# Reading a Nanobody Interface on an Ankyrin Repeat Protein

## The target and its site

What are we trying to hold? The target is an ankyrin repeat domain-containing protein from Pseudoalteromonas, and the sequence shown may be one domain of it. Ankyrin repeats are stacked helical units that often serve as protein-binding surfaces.

Target sequence: MNISGKTELMLSIENLNLDKIKQFIYSEYKSLAIDDEMFKKDSTGRSAIYYAALRGDEDIIWFLLSLLPGTGIFCKRGQLLESKDNQGLTPEEFAQVNGNDKIYKLLCSERMRIEFFE

The binder is a nanobody, a single antibody domain that reaches its target mainly through three loops, CDR1 to CDR3. Residues are numbered sequentially along each chain.

Starting binder: QVQLVESGGGLVQAGGSLRLSCAASGITLSDYNMAWYRQDPGKQRALVARILVEDHALYDDSVKGRFTISRDNAKNTVHLQMNSLKPEDTAVYYCNAINPRGGREYWGQGTQVTVSS

Co-folded model of the target and the binder:
Amino acid sequence: MNISGKTELMLSIENLNLDKIKQFIYSEYKSLAIDDEMFKKDSTGRSAIYYAALRGDEDIIWFLLSLLPGTGIFCKRGQLLESKDNQGLTPEEFAQVNGNDKIYKLLCSERMRIEFFE
Amino acid sequence: QVQLVESGGGLVQAGGSLRLSCAASGITLSDYNMAWYRQDPGKQRALVARILVEDHALYDDSVKGRFTISRDNAKNTVHLQMNSLKPEDTAVYYCNAINPRGGREYWGQGTQVTVSS
């Protein structure tokens, strides 16, 4: 974790294409520690999904979400999507204020799907 | 109608082995991230192992080296080979399927594994 609090996962999502992000994850995470890594926050309170939201890449978003259960029973995906950064923005709100309307709609729809099946 | 059905649970002595199976209908398992969870009475389900659509397997540290998750696309099944079983592995084991491109998440009904000392 560097001075900004960015994890290696965040840096990979910020800088790499999906294939290389997958290669990084597969080489670095041989246990289920990836679940914990998805919840780590940088100095602005933003987890890895915020970096994907800023990129505006749907394939990266779906890949990351698929690493977490999205059921109401366990709700880890829901917990991630309802989390707030230091400005009080959820990942979907962060996508919206940054002009990534497609990502906003994607994250909003998935959050609502999780709430419906809870 | 999508259905996941677990089998292979039972009673086994410590040090023994069991092989759990999860058969799917209504979906093609090769399109899904598959997982096994287990649940002790009064606790939340805990992730045990996951196999991604790219066949990359991930394990909880407590089972690594003892359990192996695998996929048989021809039979549309996923398996959990459980070796060197311990009493603390006693739980209901659940099969889980998640579409990595968005979509419904599916669960099986569970199969009981009991490991006696």

Where does it sit? The target's site combines helix residues, among them Tyr26, Tyr29, Asp35, Trp62 and Ser66, with a loop running from Leu68 to Thr71. The binder's CDR2 faces Tyr26 and its surroundings, while Glu105 in CDR3 reaches the loop. Every structure and every verdict on binding here comes from a computer model's prediction; no assay has tested any of it.

The starting binder is our first parent. A mutant replaces it only if predicted to bind better.

## From Leu32 to the Pro69–Thr71 loop

Consider asparagine 33 to aspartate, tyrosine 59 to leucine and glycine 102 to glutamine. In the parent, Asn33 hydrogen-bonds to the target's Ser66, Tyr59 pairs backbone to backbone with Leu32, and Gly102 grazes Trp62. Is this mutant predicted to be a poorer binder than the parent? Yes, far poorer, so the parent stays. The model settles on no reliable placement for the new residues. Aspartate's added negative charge may contribute, but three substitutions arrive together.

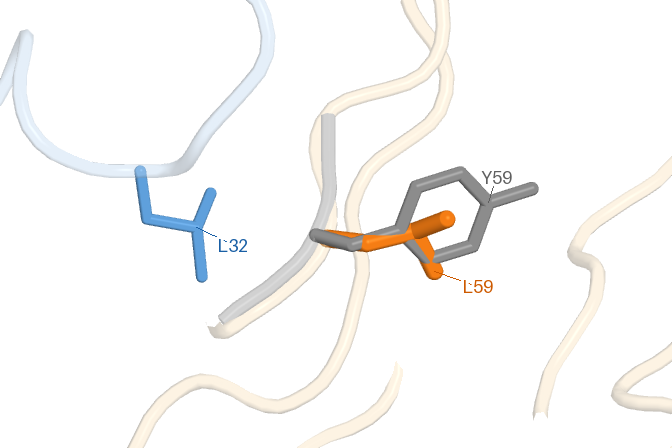
Tyrosine 59 to leucine, laid onto the parent's pose, with the old side chain in gray, the new one in orange and the target's Leu32 in blue. Only one of the repeated predictions is pictured each time, with dashes for its possible hydrogen bonds; the text follows the consensus of the predictions, so the two can differ.

Now take histidine 56 to tryptophan with glutamate 105 to leucine. His56 packs against the target's Tyr26; Glu105 rests on Pro69, Gly70 and Thr71 and hydrogen-bonds to the backbone of the last two. Gain, loss or neutral for predicted binding? Loss, a plain one, and the parent is kept. Neither new side chain is placed with confidence. Leucine's side chain cannot hydrogen-bond, which may be part of the cost.

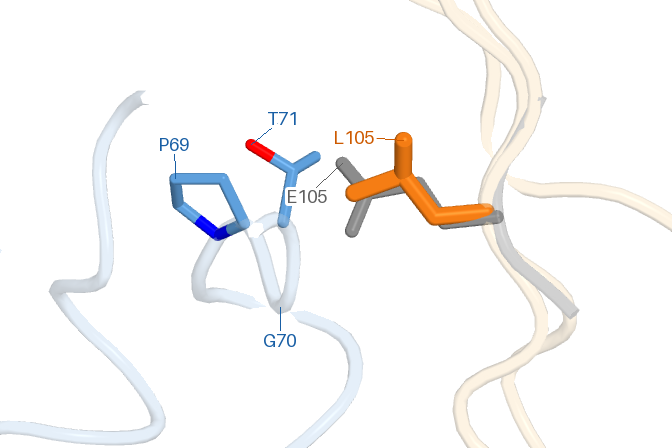
Glutamate 105 to leucine, laid onto the parent's pose, with the target's Pro69, Gly70 and Thr71.

What about isoleucine 98 to proline and glycine 103 to arginine? Ile98 packs against the target's Ser66, while Gly103 has no lasting contact. If we swap in both, is the binder predicted to hold on any differently? Yes, it loses hold, plainly, and the parent remains. The new contacts cannot be read reliably. Proline is more rigid than isoleucine and offers less greasy surface, a possible reason, though arginine could equally be responsible.

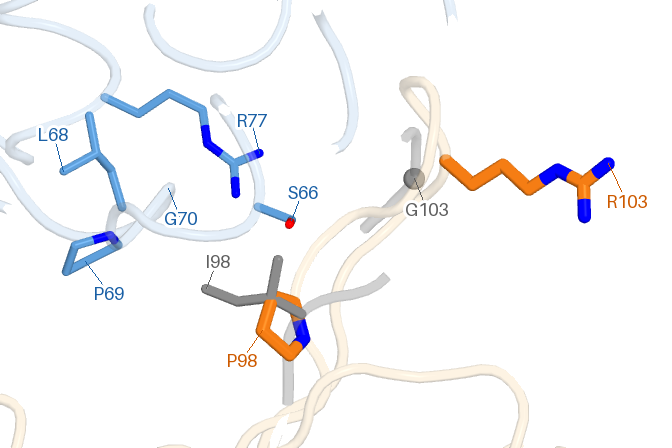
Isoleucine 98 to proline and glycine 103 to arginine, with the target's Ser66, Leu68, Pro69, Gly70 and Arg77.

Return to two familiar positions: tyrosine 59 to histidine and glutamate 105 to histidine. The old residues supply the backbone pairing with Leu32 and the grip on the Pro69–Thr71 loop. Is this mutant a poorer binder by prediction? No, it is about equivalent, so the parent stays. His59 keeps the backbone pairing, and His105 hydrogen-bonds to the target's Thr71 and Glu118. Elsewhere, Arg50 gains contacts with Leu32 and Ser66, while Asn33 loses its bond to Ser66 and Leu52 its packing on Tyr26. Gains and losses may roughly cancel.

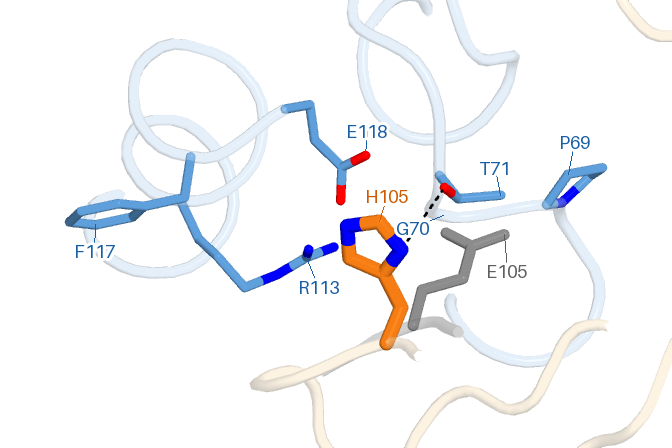
Glutamate 105 to histidine, with the target's Pro69, Gly70, Thr71, Arg113, Phe117 and Glu118.

Suppose leucine 52 becomes tyrosine and glutamate 105 becomes asparagine. Leu52 packs against the target's Tyr26, and Glu105 again holds the loop. Would you call the predicted effect gain, loss or neutral? Loss, a large one; the parent is unchanged. The model offers no dependable contacts for either newcomer. Asparagine lacks glutamate's charge, but the histidine mutant suggests that this alone need not be ruinous, and the larger tyrosine is also a suspect.

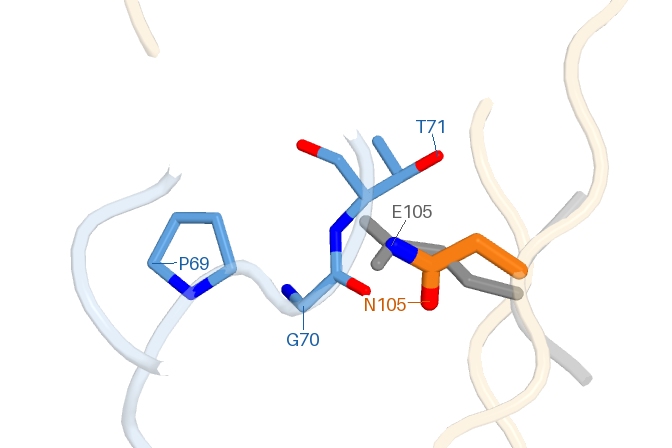
Glutamate 105 to asparagine, with the target's Pro69, Gly70 and Thr71.

## The CDR3 stretch near Trp62 and Ser66

Next come proline 100 to asparagine and arginine 101 to proline. Pro100 brushes the target's Trp62, Phe63 and Ser66; Arg101 makes faint contact with Asp59 and Trp62. Does the binder hold the target any differently in the model? Yes, it loses much of its predicted hold, and the parent stays. The new positions are too uncertain to interpret. Losing a positive charge near Asp59 may hurt, but the two changes are not separated.

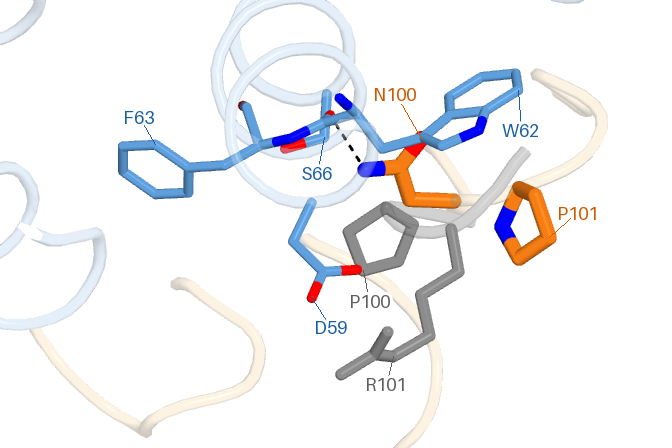
Proline 100 to asparagine and arginine 101 to proline, with the target's Asp59, Trp62, Phe63 and Ser66.

Try serine 30 to aspartate and proline 100 to serine. Ser30 has no steady partner, and Pro100 has only the faint contacts just described. Is the mutant expected to bind more poorly than the parent? No, it is predicted to be a better binder, and both substitutions are carried forward. Yet Asp30 still finds no steady partner, and Ser100 keeps the same light touch. His56 gains a hydrogen bond to the backbone of the target's Tyr29, while Tyr37 loses its packing on Pro69. These contacts don't clearly explain the improvement.

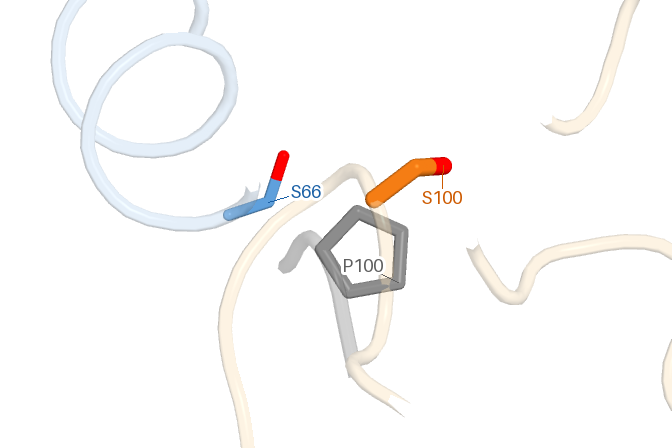
Proline 100 to serine, with the target's Ser66.

On this new parent, glycine 102 becomes serine and glutamate 105 becomes aspartate. Gly102 skims the target's Trp62; Glu105 grips the loop, now also bonding to Thr71 itself. Gain, loss or neutral for computed binding? Gain, and this mutant becomes the parent. Asp105 retains the loop contacts, while Ile98 now packs against Leu68 and Trp107 against Pro69. His56 gives up its bond to Tyr29's backbone. Aspartate preserves the acid's charge, which may help keep the loop engaged.

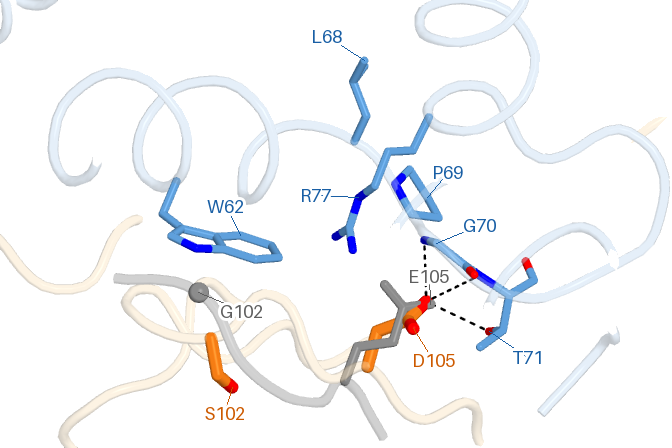
Glutamate 105 to aspartate and glycine 102 to serine, with the target's Trp62, Leu68, Pro69, Gly70, Thr71 and Arg77.

What if serine 102 returns to glycine, glycine 103 becomes aspartate and aspartate 105 becomes tyrosine? Ser102 lightly touches the target's Trp62, Gly103 uses its own backbone to hydrogen-bond to Arg77, and Asp105 holds the loop. Is the predicted hold any different? Yes, it is far weaker, so the parent stays. None of the three is confidently placed. Tyrosine is bulkier and lacks the acid's charge, a plausible but unisolated cause.

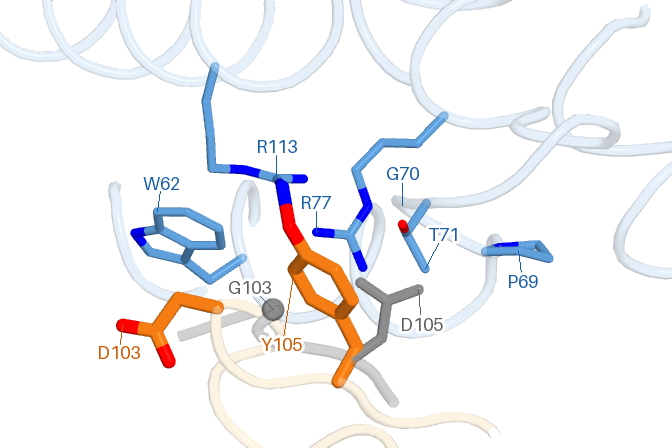
Aspartate 105 to tyrosine and glycine 103 to aspartate, with the target's Trp62, Pro69, Gly70, Thr71, Arg77 and Arg113.

## The CDR2 face around Tyr26

Look at histidine 56 to glycine, paired with serine 102 to leucine. His56 packs against the target's Tyr26, and Ser102 scarcely meets Trp62. Does the model rate this mutant a poorer binder than the parent? Yes, far poorer, and the parent is retained. Gly56 has no steady contact, whereas Leu102 touches Trp62 as lightly as before. Leu58 gains packing on Leu32. Glycine has no side chain to set against Tyr26, which may account for some of the loss.

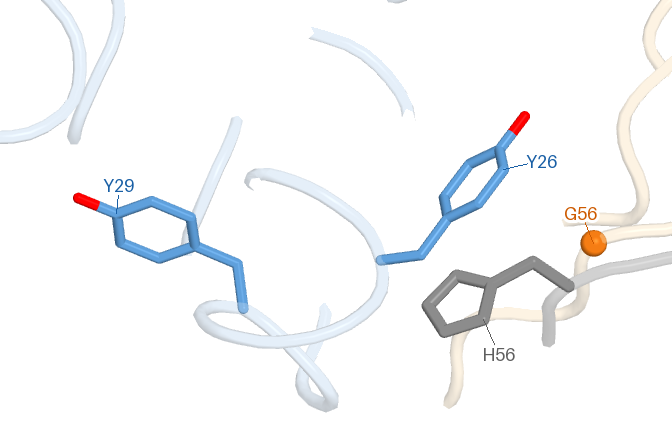
Histidine 56 to glycine, with the target's Tyr26 and Tyr29.

Now go larger: histidine 56 to phenylalanine, leucine 58 to phenylalanine and serine 100 to tryptophan. His56 rests on the target's Tyr26, Leu58 lightly touches residues from Tyr29 to Ile34, and Ser100 brushes Trp62 and Ser66. Is the predicted effect a gain, a loss or neutral? A large loss; the parent holds its place. Phe56 still meets Tyr26, Phe58 packs against Leu32, and Trp100 against Leu18 and Phe63. But Ile98 and Asp105 lose their packing on Pro69. The added bulk may disturb that region.

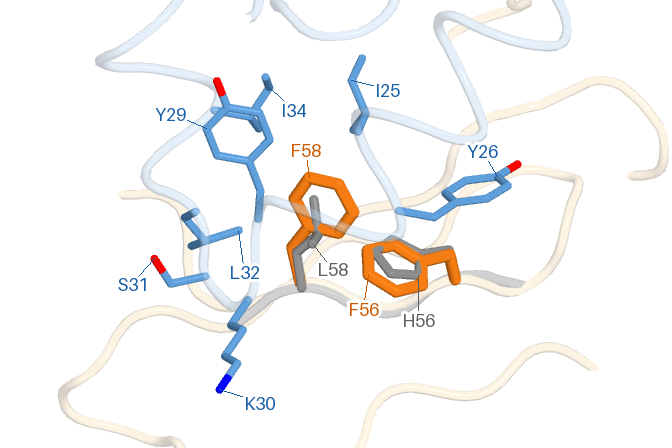
Leucine 58 to phenylalanine and histidine 56 to phenylalanine, with the target's Ile25, Tyr26, Tyr29, Lys30, Ser31, Leu32 and Ile34.

Consider glutamate 54 to phenylalanine, leucine 58 to isoleucine and aspartate 105 to glutamine. Glu54 forms a salt bridge with the target's Lys22 and a hydrogen bond to Tyr26; Leu58 touches its neighbours weakly; Asp105 anchors the loop. Does the binder keep its hold in the prediction? No, it loses a great deal, so the parent stays. The replacements have no trustworthy placement. Removing two negative charges at once may matter.

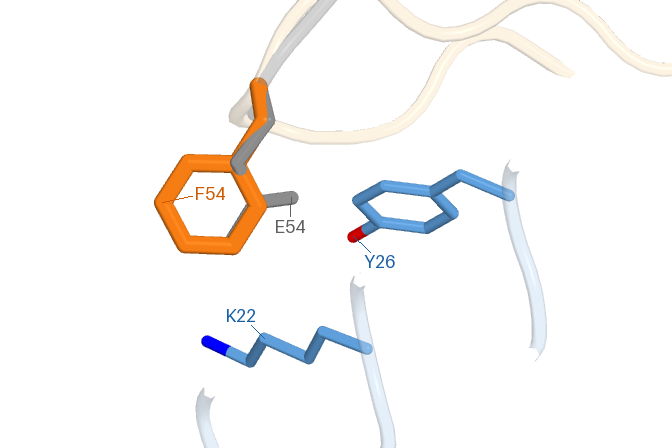
Glutamate 54 to phenylalanine, laid onto the parent's pose, with the target's Lys22 and Tyr26.

## Between CDR2 and CDR3

Here leucine 58 becomes aspartate and glycine 103 becomes leucine. Leu58 has its weak contacts around Lys30, and Gly103 its backbone hydrogen bond to the target's Arg77. Is this mutant predicted to bind worse than the parent? No, about equally well, and the parent is kept. Asp58 only grazes Lys30. Leu103 preserves the backbone bond and packs against Trp62, Leu65, Ser66, Arg77 and Glu110. That greasy contact may offset what is lost at 58.

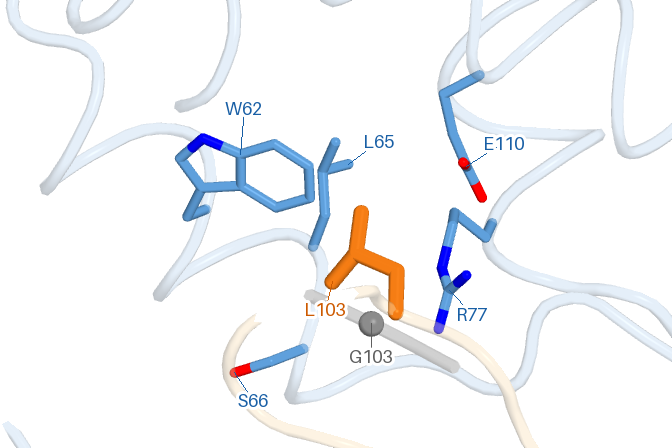
Glycine 103 to leucine, with the target's Trp62, Leu65, Ser66, Arg77 and Glu110.

Then arginine 50 to leucine, with leucine 58 to isoleucine. Arg50 forms a salt bridge with the target's Asp35 and hydrogen-bonds to the backbone of Leu67; Leu58 contributes only light touches. Gain, loss or neutral, by prediction? Loss, and a large one, leaving the parent in place. No firm contacts emerge for the new pair. Leucine cannot replace arginine's positive charge opposite Asp35, a likely contributor.

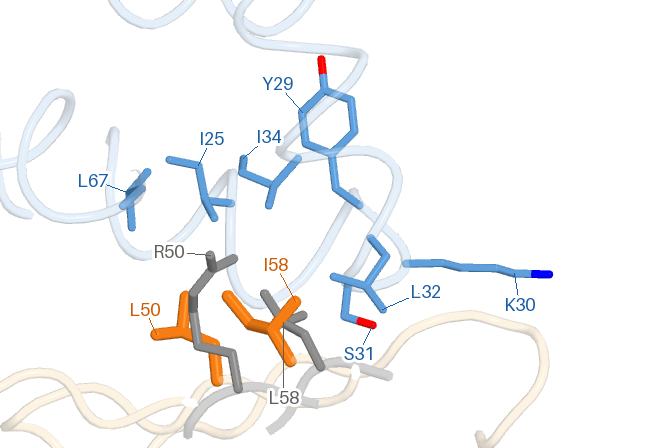
Leucine 58 to isoleucine and arginine 50 to leucine, with the target's Ile25, Tyr29, Lys30, Ser31, Leu32, Ile34 and Leu67.

Take asparagine 99 to glycine and serine 100 to tryptophan. Asn99 grazes the target's Ser66, and Ser100 touches Trp62 and Ser66 lightly. Is the modelled grip any different? Yes, it is far weaker, and the parent survives. Curiously, Trp100 packs against Leu18 and Phe63, Arg101 gains a salt bridge with Asp59, and Gly99 still grazes Ser66. The visible contacts do not explain the loss.

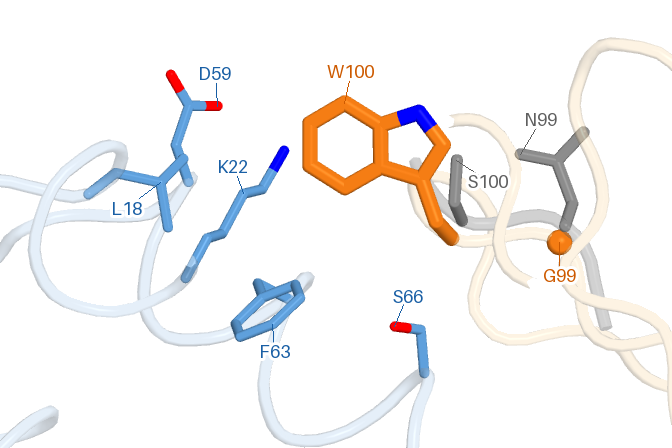
Serine 100 to tryptophan and asparagine 99 to glycine, with the target's Leu18, Lys22, Asp59, Phe63 and Ser66.

What follows from leucine 52 to tryptophan, leucine 58 to isoleucine and serine 102 to phenylalanine? Leu52 packs against the target's Tyr26, while the other two make slight contacts. Is the mutant a poorer binder in the model's view? Yes, much poorer; the parent stays. Yet Trp52 packs against Tyr26 and Leu67, Ile58 against Lys30 and Leu32, and Lys64 bonds to Lys30's backbone. Phe102 still only brushes Trp62. Again, added contacts leave the loss unexplained.

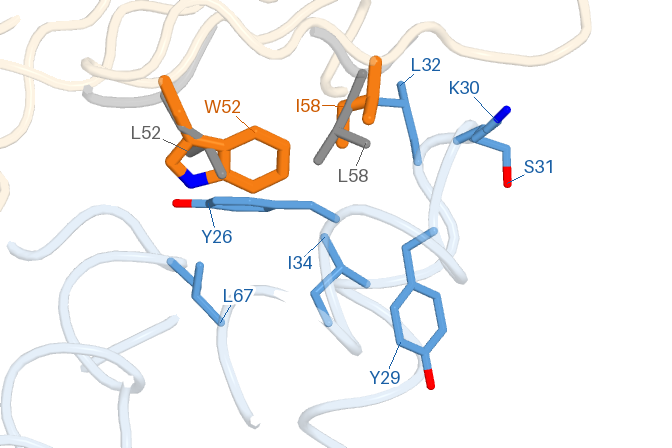
Leucine 58 to isoleucine and leucine 52 to tryptophan, with the target's Tyr26, Tyr29, Lys30, Ser31, Leu32, Ile34 and Leu67.

## CDR2 and the loop contact together

Now histidine 56 becomes alanine, alanine 57 becomes threonine and aspartate 105 returns to glutamate. His56 packs against the target's Tyr26, Ala57 has no steady contact, and Asp105 holds the loop. Gain, loss or neutral for predicted binding? Gain, and all three substitutions are carried forward. The pose shifts: Ala56 meets both Tyr26 and Tyr29, Leu52 also reaches Tyr29, and Arg50 hydrogen-bonds to Tyr29. Thr57 makes only faint contacts, and Glu105 keeps the loop. Glu54 loses its salt bridge with Lys22. Alanine's small size may suit the shifted pose.

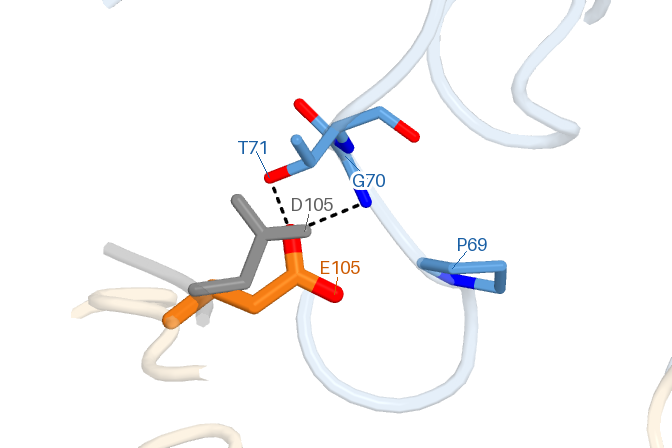
Aspartate 105 to glutamate, with the target's Pro69, Gly70 and Thr71.

Finally, glutamate 54 to leucine, leucine 58 to phenylalanine and asparagine 99 to serine. In the current parent, Glu54 packs against the target's Tyr26, Leu58 against Tyr29, and Asn99 grazes Ser66. Does the binder hold on any differently in the prediction? Yes, it loses hold by a wide margin, so the parent stands. All three replacements keep their predecessors' contacts, and Val53 gains packing on Tyr26 while Gln44 loses Phe74. Those changes give no clear reason for so large a loss.

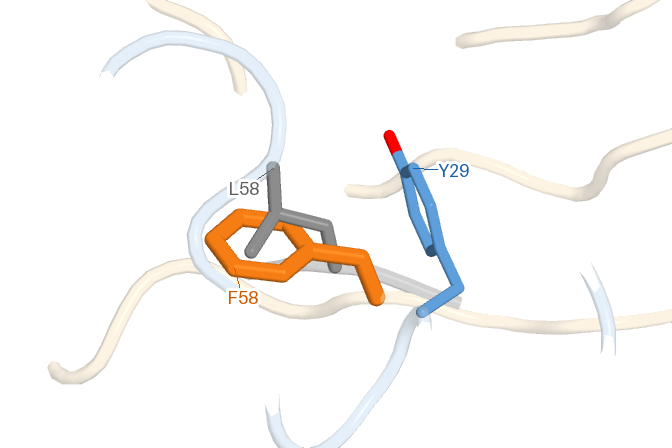
Leucine 58 to phenylalanine, with the target's Tyr29.

The best design is therefore the mutant that brought in Ala56 and Thr57. It also carries Asp30, Ser100 and Ser102, while position 105 is back to its original glutamate. It is predicted to bind far better than the starting binder, with moderate confidence in the interface.

Final binder: QVQLVESGGGLVQAGGSLRLSCAASGITLDDYNMAWYRQDPGKQRALVARILVEDATLYDDSVKGRFTISRDNAKNTVHLQMNSLKPEDTAVYYCNAINSRSGREYWGQGTQVTVSS

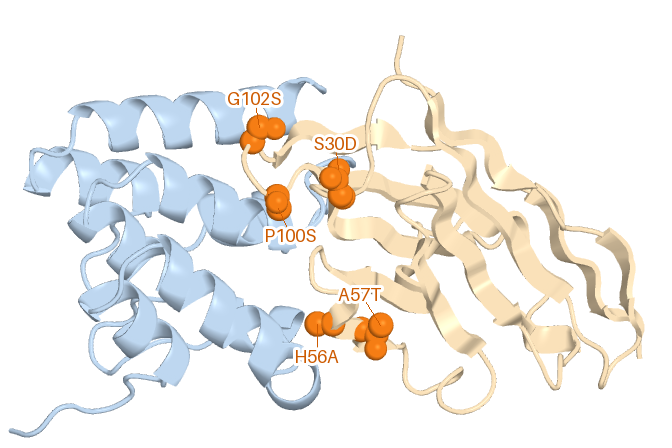
The whole final complex, with the target in pale blue, the binder in pale orange and the side chains that differ from the start as orange spheres.

## What this target wants from a binder

What do the predictions favor? At 105, an acid that grips the Pro69–Thr71 loop: both glutamate and aspartate appear in improved designs. Histidine is tolerated in one pairing, while leucine, asparagine, tyrosine and glutamine appear only in poorer mutants.

Around Tyr26 and Tyr29, they favor a small side chain at 56 that still makes contact. Alanine does so in the best design; glycine loses the contact, and phenylalanine and tryptophan occur in losing combinations. Leucine at 52 and glutamate at 54 look worth keeping, as does arginine at 50, opposite Asp35. At 58, leucine is the safer choice: isoleucine and phenylalanine accompany large losses, though aspartate passes without net change beside Leu103.

In CDR3, serine at 100 and 102 accompanies improvement, while bulkier replacements at either position appear in losing mutants. Gly103 bonds to Arg77 through its backbone; leucine is tolerated there, but arginine and aspartate occur in poorer designs. Keeping Asn33 and Ile98, which both contact Ser66, is also favored, on the evidence of one mutant each.

Most of these lessons come from substitutions made together, so they are leads rather than isolated effects. And what should we avoid? Trading away charged partners, crowding the interface with large aromatics, and assuming that more contacts mean better predicted binding.